# Side-chain substitutions in a nanobody against a PemK/MazF family toxin

The starting design is a 123-residue nanobody that sits against a largely helical face of its target, a type II toxin-antitoxin system PemK/MazF family toxin from Nitrososphaerota. All structures and binding outcomes here are computed predictions, not measurements.

Target sequence: MIADQGMVDKTFKSQSGRNFVIKYVPVSNGCIILISEDSDQIGAISVSISSSNKSNTAKVIPSKYDSIFINTISEMVSRMKNGICITSLYSLKQLTLDDMKIIMDQIRDLIRT

Starting design: QVQLQESGGGLVQAGGSLRLSCTTSGLTFSEALLSWFRQAPGEEREFVGAISGSSGFTDYADSVKGRFTISRDNAKNTFYLQMNSLKTEDTAVYYCAALSYSVITDARAPIYWGQGTQVTVSS

Structure prediction before any mutation:
């Protein structure tokens, strides 16, 4: 993983053949995660805050698809980081569970480093 | 070790209501996305709706918004799909599913599926 500018990119194809890019920007109290399909665009936005044993999530910009998935990602990462997670998801159509699983697994790989 | 089993399917008249249950074992609800899908003969499996195990937020497909409601009962390890104002187009096998994740470990996020329950809406 290369992080010489404080941002890490990962491009992958899901099992359904859809192409995604994840951009991960870690900071001292959390991170920003941008997930986009095909083109580099901002989509729905969710923010989660976790500290100690408390967590709160806000849906900032809703989407036609997958609002609950973006919230789930924000909650998961915020709890893993014990901090703030800002997440954007731009997708062209509804994600399948397999798409969601692969995206979530790729995010976990990015965070581990 | 995680198991999901649907119940409550059956035959119902159009305009009627039906509640499906998904009973789970071995699943940590606070670390799961709990979902309902359906599949009519010859069609692809279609997303119906989901509830976040941690926050309780829900989301629904446009075709069922306002008619279907998802809820959960953590004490019974069960989540539900309340289907109101049923239409013949709602006829399908309904599946519950869970995308399970961990905030502590590096484990991959497995998907668990139920066996399905038939819902038939007659005119």

Numbering is sequential along each chain rather than by an antibody scheme, and residues belong to the binder unless marked as the target's.

CDR1 and CDR2 meet the target helix bearing I68, E75 and R79. L33 and A50 rest against target I68, the CDR2 serines hydrogen-bond to target E75, and E31 pairs with target R79. In CDR3, L99, Y101 and V103 cover a methionine-rich patch (target M76, M80, M100 and M104), while the following residues make polar contacts along a second helix, from target K101 to R112. Framework residues F37 and W113 touch target L97.

Each mutant is built on the running best and compared with it, beginning with this design.

## 1. Y101G and D106W

Together, Y101G and D106W appear strongly detrimental to predicted binding. Y101 lies against target T72, M76 and M104, whereas glycine makes no lasting contact. W106 gives up the salt bridge to target R112, and the backbones of S102 and T105 lose their hydrogen bonds to target R108. Both the uncovered hydrophobic surface and the missing charge could contribute.

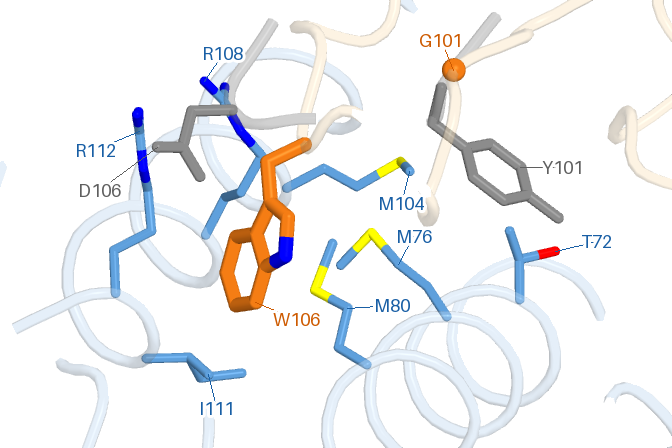
Y101G and D106W near target T72, M76, M104, R108 and R112, with old side chains gray, new ones orange and target residues blue. In every panel, a dashed line is a polar contact in that particular model; some don't hold up in repeat predictions, and the text doesn't count them.

## 2. L99N and S102H

Predicted affinity after L99N and S102H is greatly reduced. L99 had rested against target M100 and K101, and the S102 backbone had bonded to target R108. The mutant cannot be placed reliably, so its contacts are unknown. A polar amide may suit the leucine's nonpolar surroundings poorly, but the histidine could also be responsible.

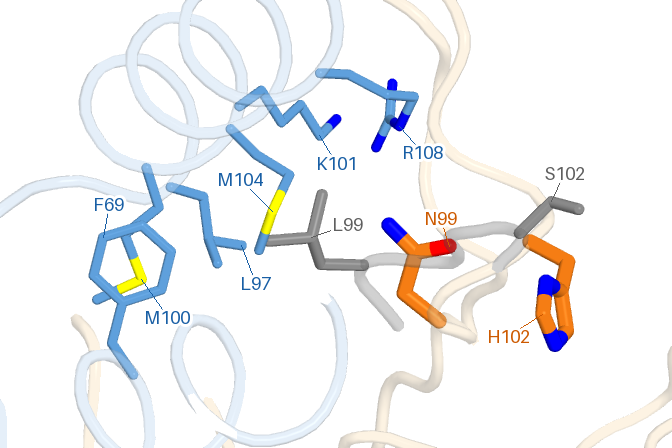
L99N and S102H with target M100, K101, M104 and R108.

## 3. T105N

The computed effect of T105N on binding is neutral. The backbone hydrogen bond from this position to target R108 disappears, leaving asparagine only grazing target R108 and R112, while the S30 backbone gains a bond to target R79. The original bond seems dispensable, or else compensated. T105 is retained.

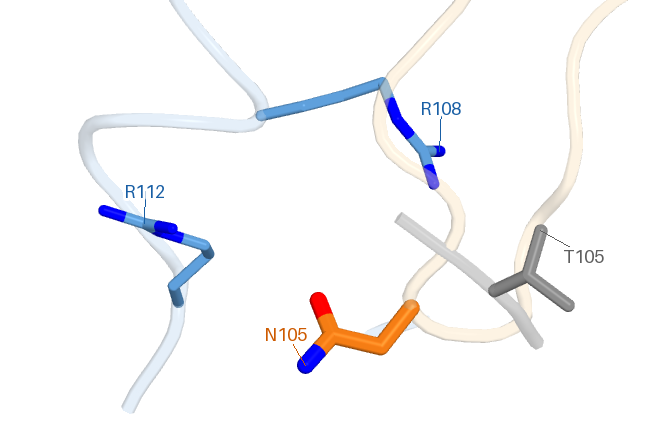
T105N beside target R108 and R112.

## 4. F57L

Benchmarked against the running best, the F57L mutant ranks about equally for predicted binding. Leucine keeps phenylalanine's contact with target N71 but not that with target T57. S54 loses its bond to target E75, while the S30 and T105 backbones gain bonds to target R79 and R112, respectively. An aromatic ring seems unnecessary here, but the substitution is not adopted.

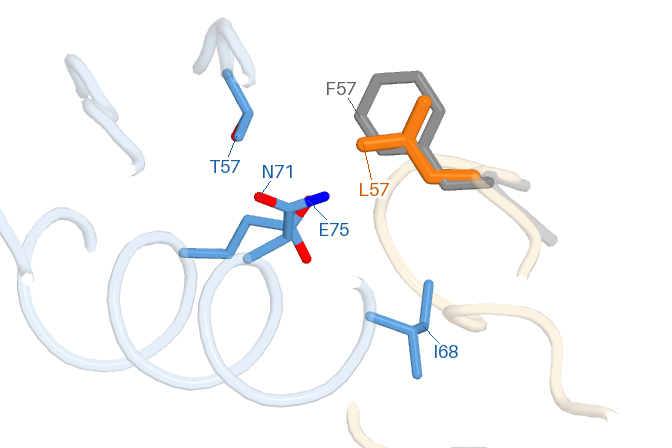
F57L among target T57, I68, N71 and E75.

## 5. L33I, F57L and Y101L

L33I, F57L and Y101L appear highly detrimental to modelled binding. I33 shifts from target I68 to F69 and T72, A50 also leaves target I68, and L57 again keeps only target N71. L101 touches the same residues as the tyrosine, yet V103 loses target R79. Since F57L alone is neutral, suspicion falls on the branching at 33, the smaller side chain at 101, or their combination.

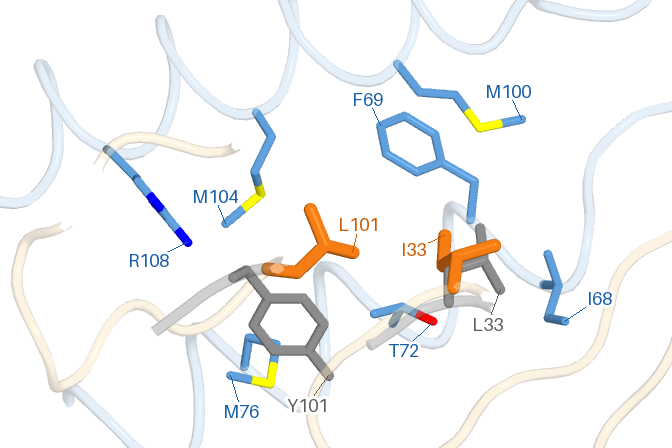
L33I and Y101L with target I68, F69, T72, M76 and M104.

## 6. L99F and D106S

With L99F and D106S, expected affinity is reduced. Phenylalanine adds target M104 to the leucine's contacts, but serine forfeits the salt bridge to target R112. S102 also loses its bond to target R108, and V103 leaves target M76. The larger ring may displace the loop, although the lost charge is an equally plausible cause.

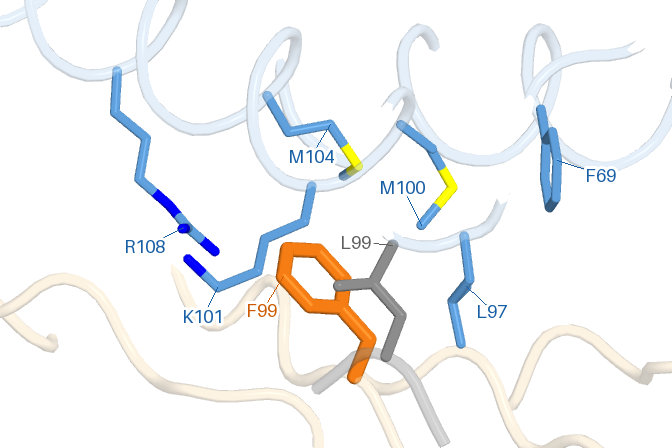
L99F among target F69, M100, K101 and M104.

## 7. S52R

The predicted effect of S52R on binding is negative. Arginine turns serine's hydrogen bond with target E75 into a salt bridge and extends its contacts beyond target I68 to N71 and T72. However, F57 loses both target T57 and N71. The long side chain probably crowds out its neighbour, costing more than the charge pair returns.

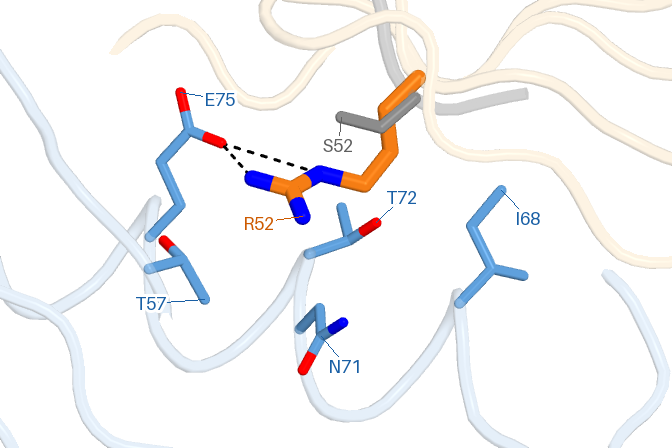
S52R with target T57, I68, N71, T72 and E75.

## 8. V103W and R108N

Compared with the running best, the mutant carrying V103W and R108N ranks lower for predicted binding. Valine touches target M76, R79 and M80, but tryptophan reaches only the last, suggesting that it fits less snugly. N108 stays against target D105 but loses arginine's hydrogen bond to that residue's backbone and its salt bridge to target D109. Either change could explain the decline.

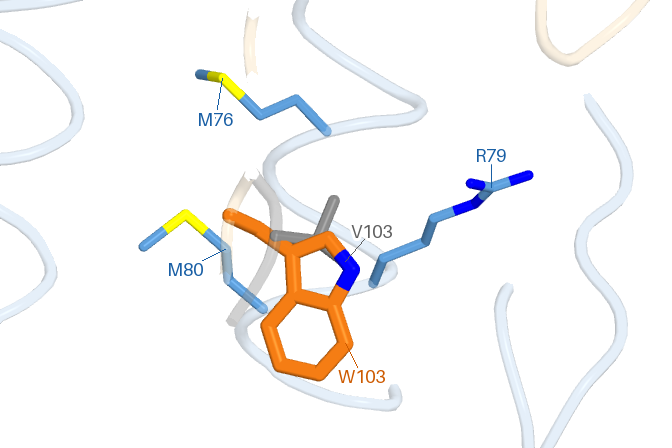
V103W beside target M76, R79 and M80.

## 9. L99W and R108N

L99W with R108N appears very detrimental to computed binding. W99 keeps the leucine's partners, target M100 and K101, but Y101 loses target M104 and S102 its bond to target R108. N108 abandons the acidic target residues D105 and D109. The fall is steeper than in the previous R108N mutant, hinting that bulk at 99 is especially disruptive.

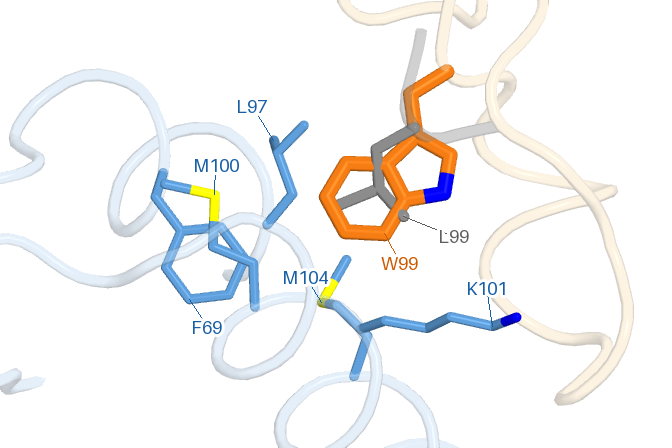
L99W among target F69, L97, M100, K101 and M104.

## 10. A109P

Predicted affinity after A109P is improved, and this mutant becomes the running best. Proline keeps the backbone hydrogen bond to target K101 but loses alanine's bond to target D105 and its contact with target M104. Elsewhere, D106 gains a salt bridge to target R108 and S30 a bond to target R79, while S54 and A107 lose hydrogen bonds. These exchanges give no clear explanation. Proline restricts backbone rotation and may hold CDR3 in a favorable shape.

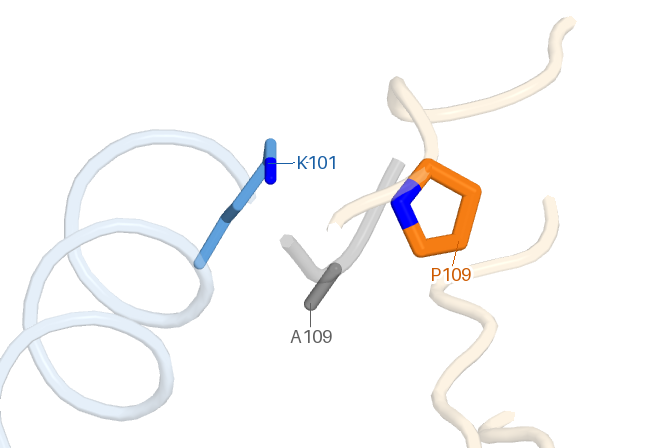
A109P beside target K101, with the old binder laid onto the new pose.

## 11. E31N and F57L

The modelled effect of E31N and F57L on binding is negative. The salt bridge from position 31 to target R79 becomes a hydrogen bond, L57 touches target N71 but not T57, and D106 loses its new salt bridge to target R108. Weaker charge pairing may be responsible, although F57L's earlier neutrality need not hold alongside P109.

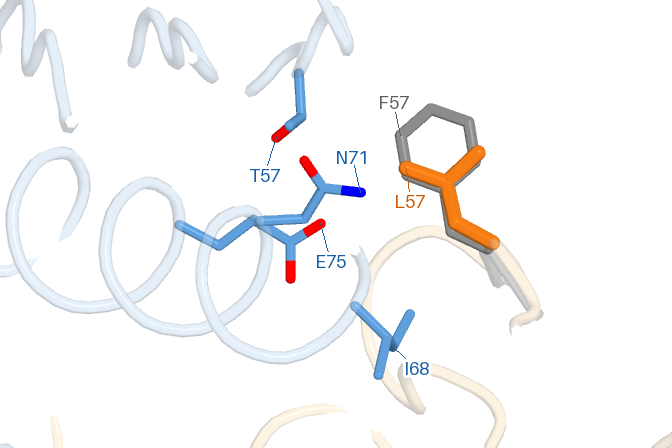
F57L with target T57, I68, N71 and E75.

## 12. E31N, I104L and I111V

Set against the running best, the mutant with E31N, I104L and I111V ranks about equally for predicted binding and is not kept. N31 again hydrogen-bonds to target R79, now joined by Y101, which may offset the lost salt bridge. Position 104, previously just brushing target R112, makes no persistent contact. V111 retains target L97 and K101 but no longer reaches D98.

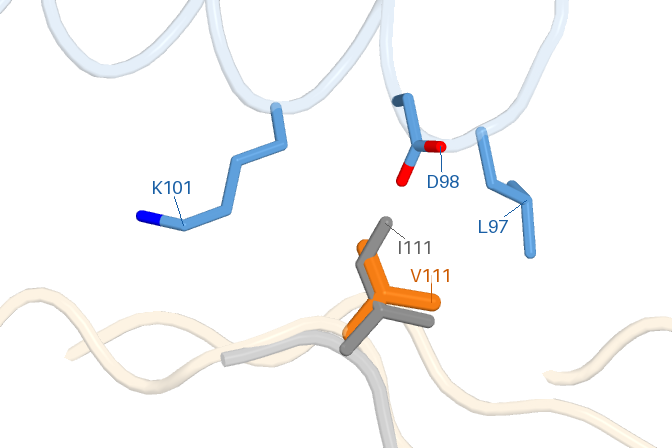
I111V beside target L97, D98 and K101.

## 13. R108I

R108I appears detrimental to predicted binding. Isoleucine lies against target K101, M104, D105 and R108, and it removes a close approach between the binder's and the target's arginines. However, the salt bridge to target D109 goes, as do the D106 bridge to target R108 and the P109 bond to target K101. This single substitution suggests that added nonpolar contact cannot replace the arginine's charge pairing.

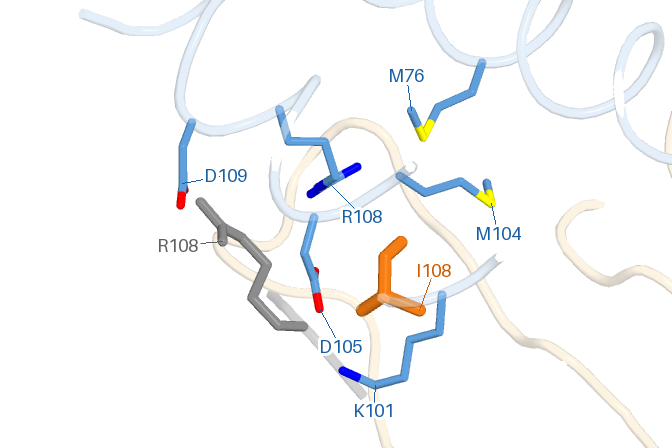
R108I among target K101, M104, D105, R108 and D109.

## 14. F57L, P110Q and I111V

Expected affinity after F57L, P110Q and I111V is improved, and all three are carried forward. L57 now holds both target T57 and N71, Q110 only skims target K101 as the proline did, and V111 again gives up target D98. P109 settles against target M104 and D105, although D106 loses its bridge to target R108. Removing the adjacent proline may let P109 seat more closely, but P110Q is never tested alone.

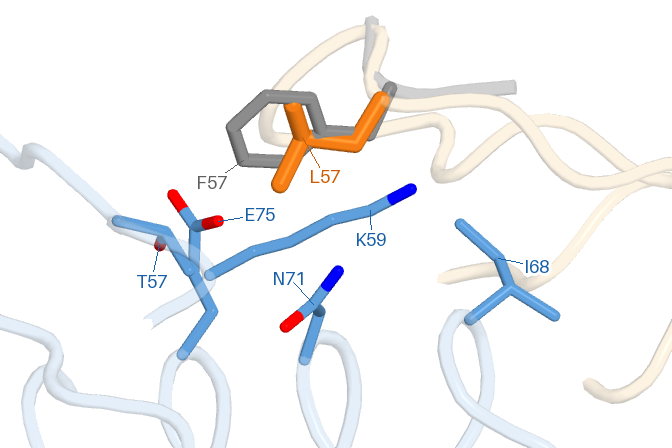
F57L among target T57, K59, I68, N71 and E75.

## 15. F29L and E31N

The computed effect of F29L and E31N on binding is positive, making this the running best. Neither residue at 29 makes sustained contact with the target. N31 trades the salt bridge to target R79 for a hydrogen bond, Y101 also bonds to that arginine, and L33 gains target F69. D59, meanwhile, comes near the similarly charged target D66. Given the mixed results of earlier E31N mutants, the gain may depend on F29L reshaping CDR1 or on the altered background.

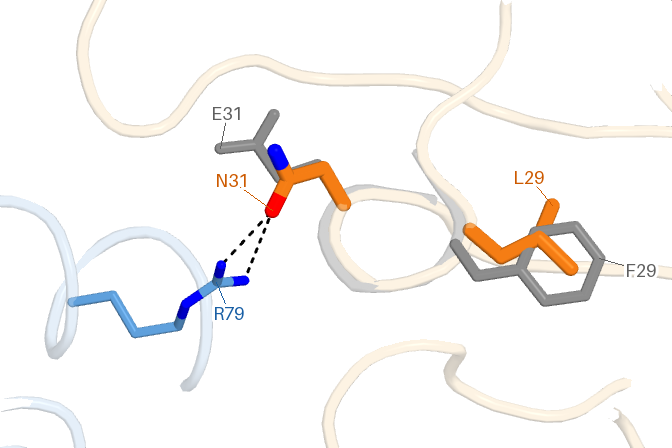
F29L and E31N near target R79.

## 16. L33V, D59N and D106W

Relative to the running best, the mutant with L33V, D59N and D106W ranks lower for predicted binding. N59 removes the like-charge pairing with target D66 and touches target I68. However, V33 swaps target F69 for T72, A50 leaves target I68, and W106 loses the salt bridge to target R112. These losses echo earlier substitutions at 33 and 106 and may outweigh any relief at 59.

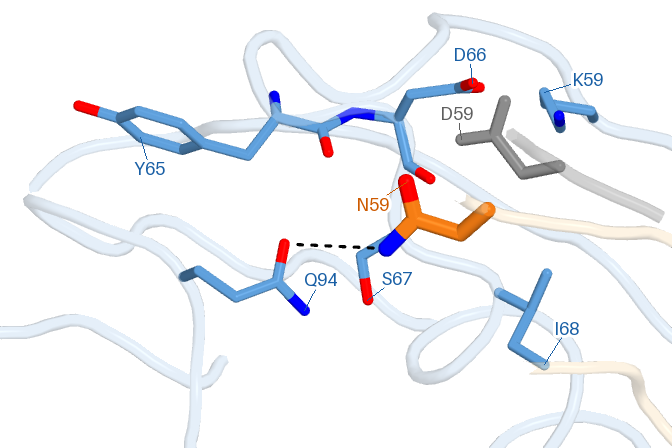
D59N with target K59, D66, S67 and I68.

## 17. L33R and L99W

L33R and L99W appear severely detrimental to modelled binding. R33 forms a salt bridge with target D66 and touches target I68 and M100, but loses the leucine's contact with target F69. W99 keeps the same partners as L99, yet Y101 again loses target M104, while P109 and V111 also shed contacts. Crowding at 99 and a charge within a hydrophobic patch are both plausible causes.

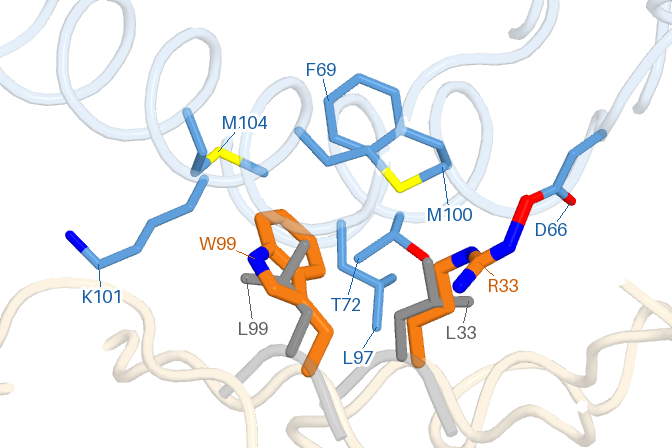
L33R and L99W with target D66, F69, M100, K101 and M104.

## 18. D59S and S102A

Predicted affinity after D59S and S102A is essentially unchanged, so neither is adopted. S59 touches target I68 and removes the like-charge approach to target D66, suggesting that this repulsion costs little. A102 preserves the hydrogen bond to target R108, which uses the backbone and needs no hydroxyl.

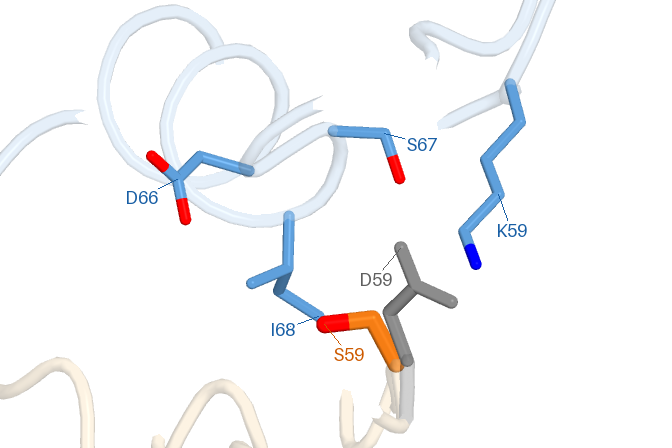
D59S with target K59, D66, S67 and I68.

## The best design and what the target favors

The best design is mutant 15, which carries F29L, E31N, F57L, A109P, P110Q and I111V. Its interface is confidently modelled, and it is predicted to bind far better than the starting design.

Final design: QVQLQESGGGLVQAGGSLRLSCTTSGLTLSNALLSWFRQAPGEEREFVGAISGSSGLTDYADSVKGRFTISRDNAKNTFYLQMNSLKTEDTAVYYCAALSYSVITDARPQVYWGQGTQVTVSS

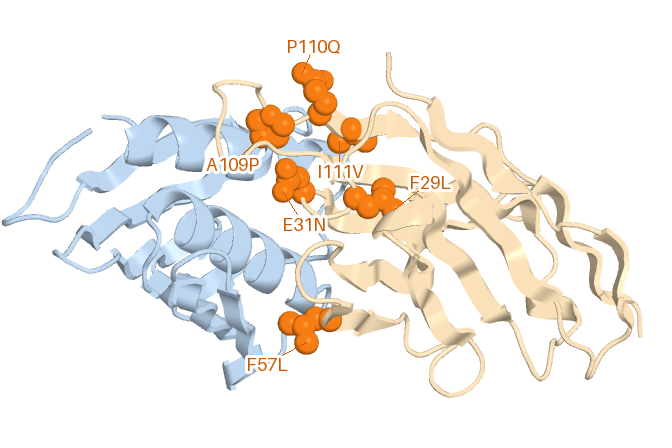
The whole final complex, with the target pale blue, the binder pale orange and side chains that differ from the start as orange spheres.

The predictions favor a closely fitted hydrophobic centre: leucine at 33 against target I68 and F69, leucine at 99 against target F69, M100 and M104, tyrosine at 101 across target T72, M76 and M104, and valine at 103 beside target M80. Every mutant altering these positions is predicted to bind less well, though each carries other substitutions too.

Around this centre, they favor serine at 52 for target E75, aspartate at 106 for target R112, arginine at 108 for target D105 and D109, and proline at 109, the only substitution beneficial in isolation. Asparagine at 31 can serve target R79 in a suitable background, and positions 57, 59, 102, 105 and 111 accept modest changes.

The changes to avoid, on these predictions, are bulk at 52, 99 or 103, a smaller residue at 101, polar residues at 33 or 99, and loss of the charges at 106 and 108. A new salt bridge or broader contact does not appear to pay when it dislodges neighbouring residues.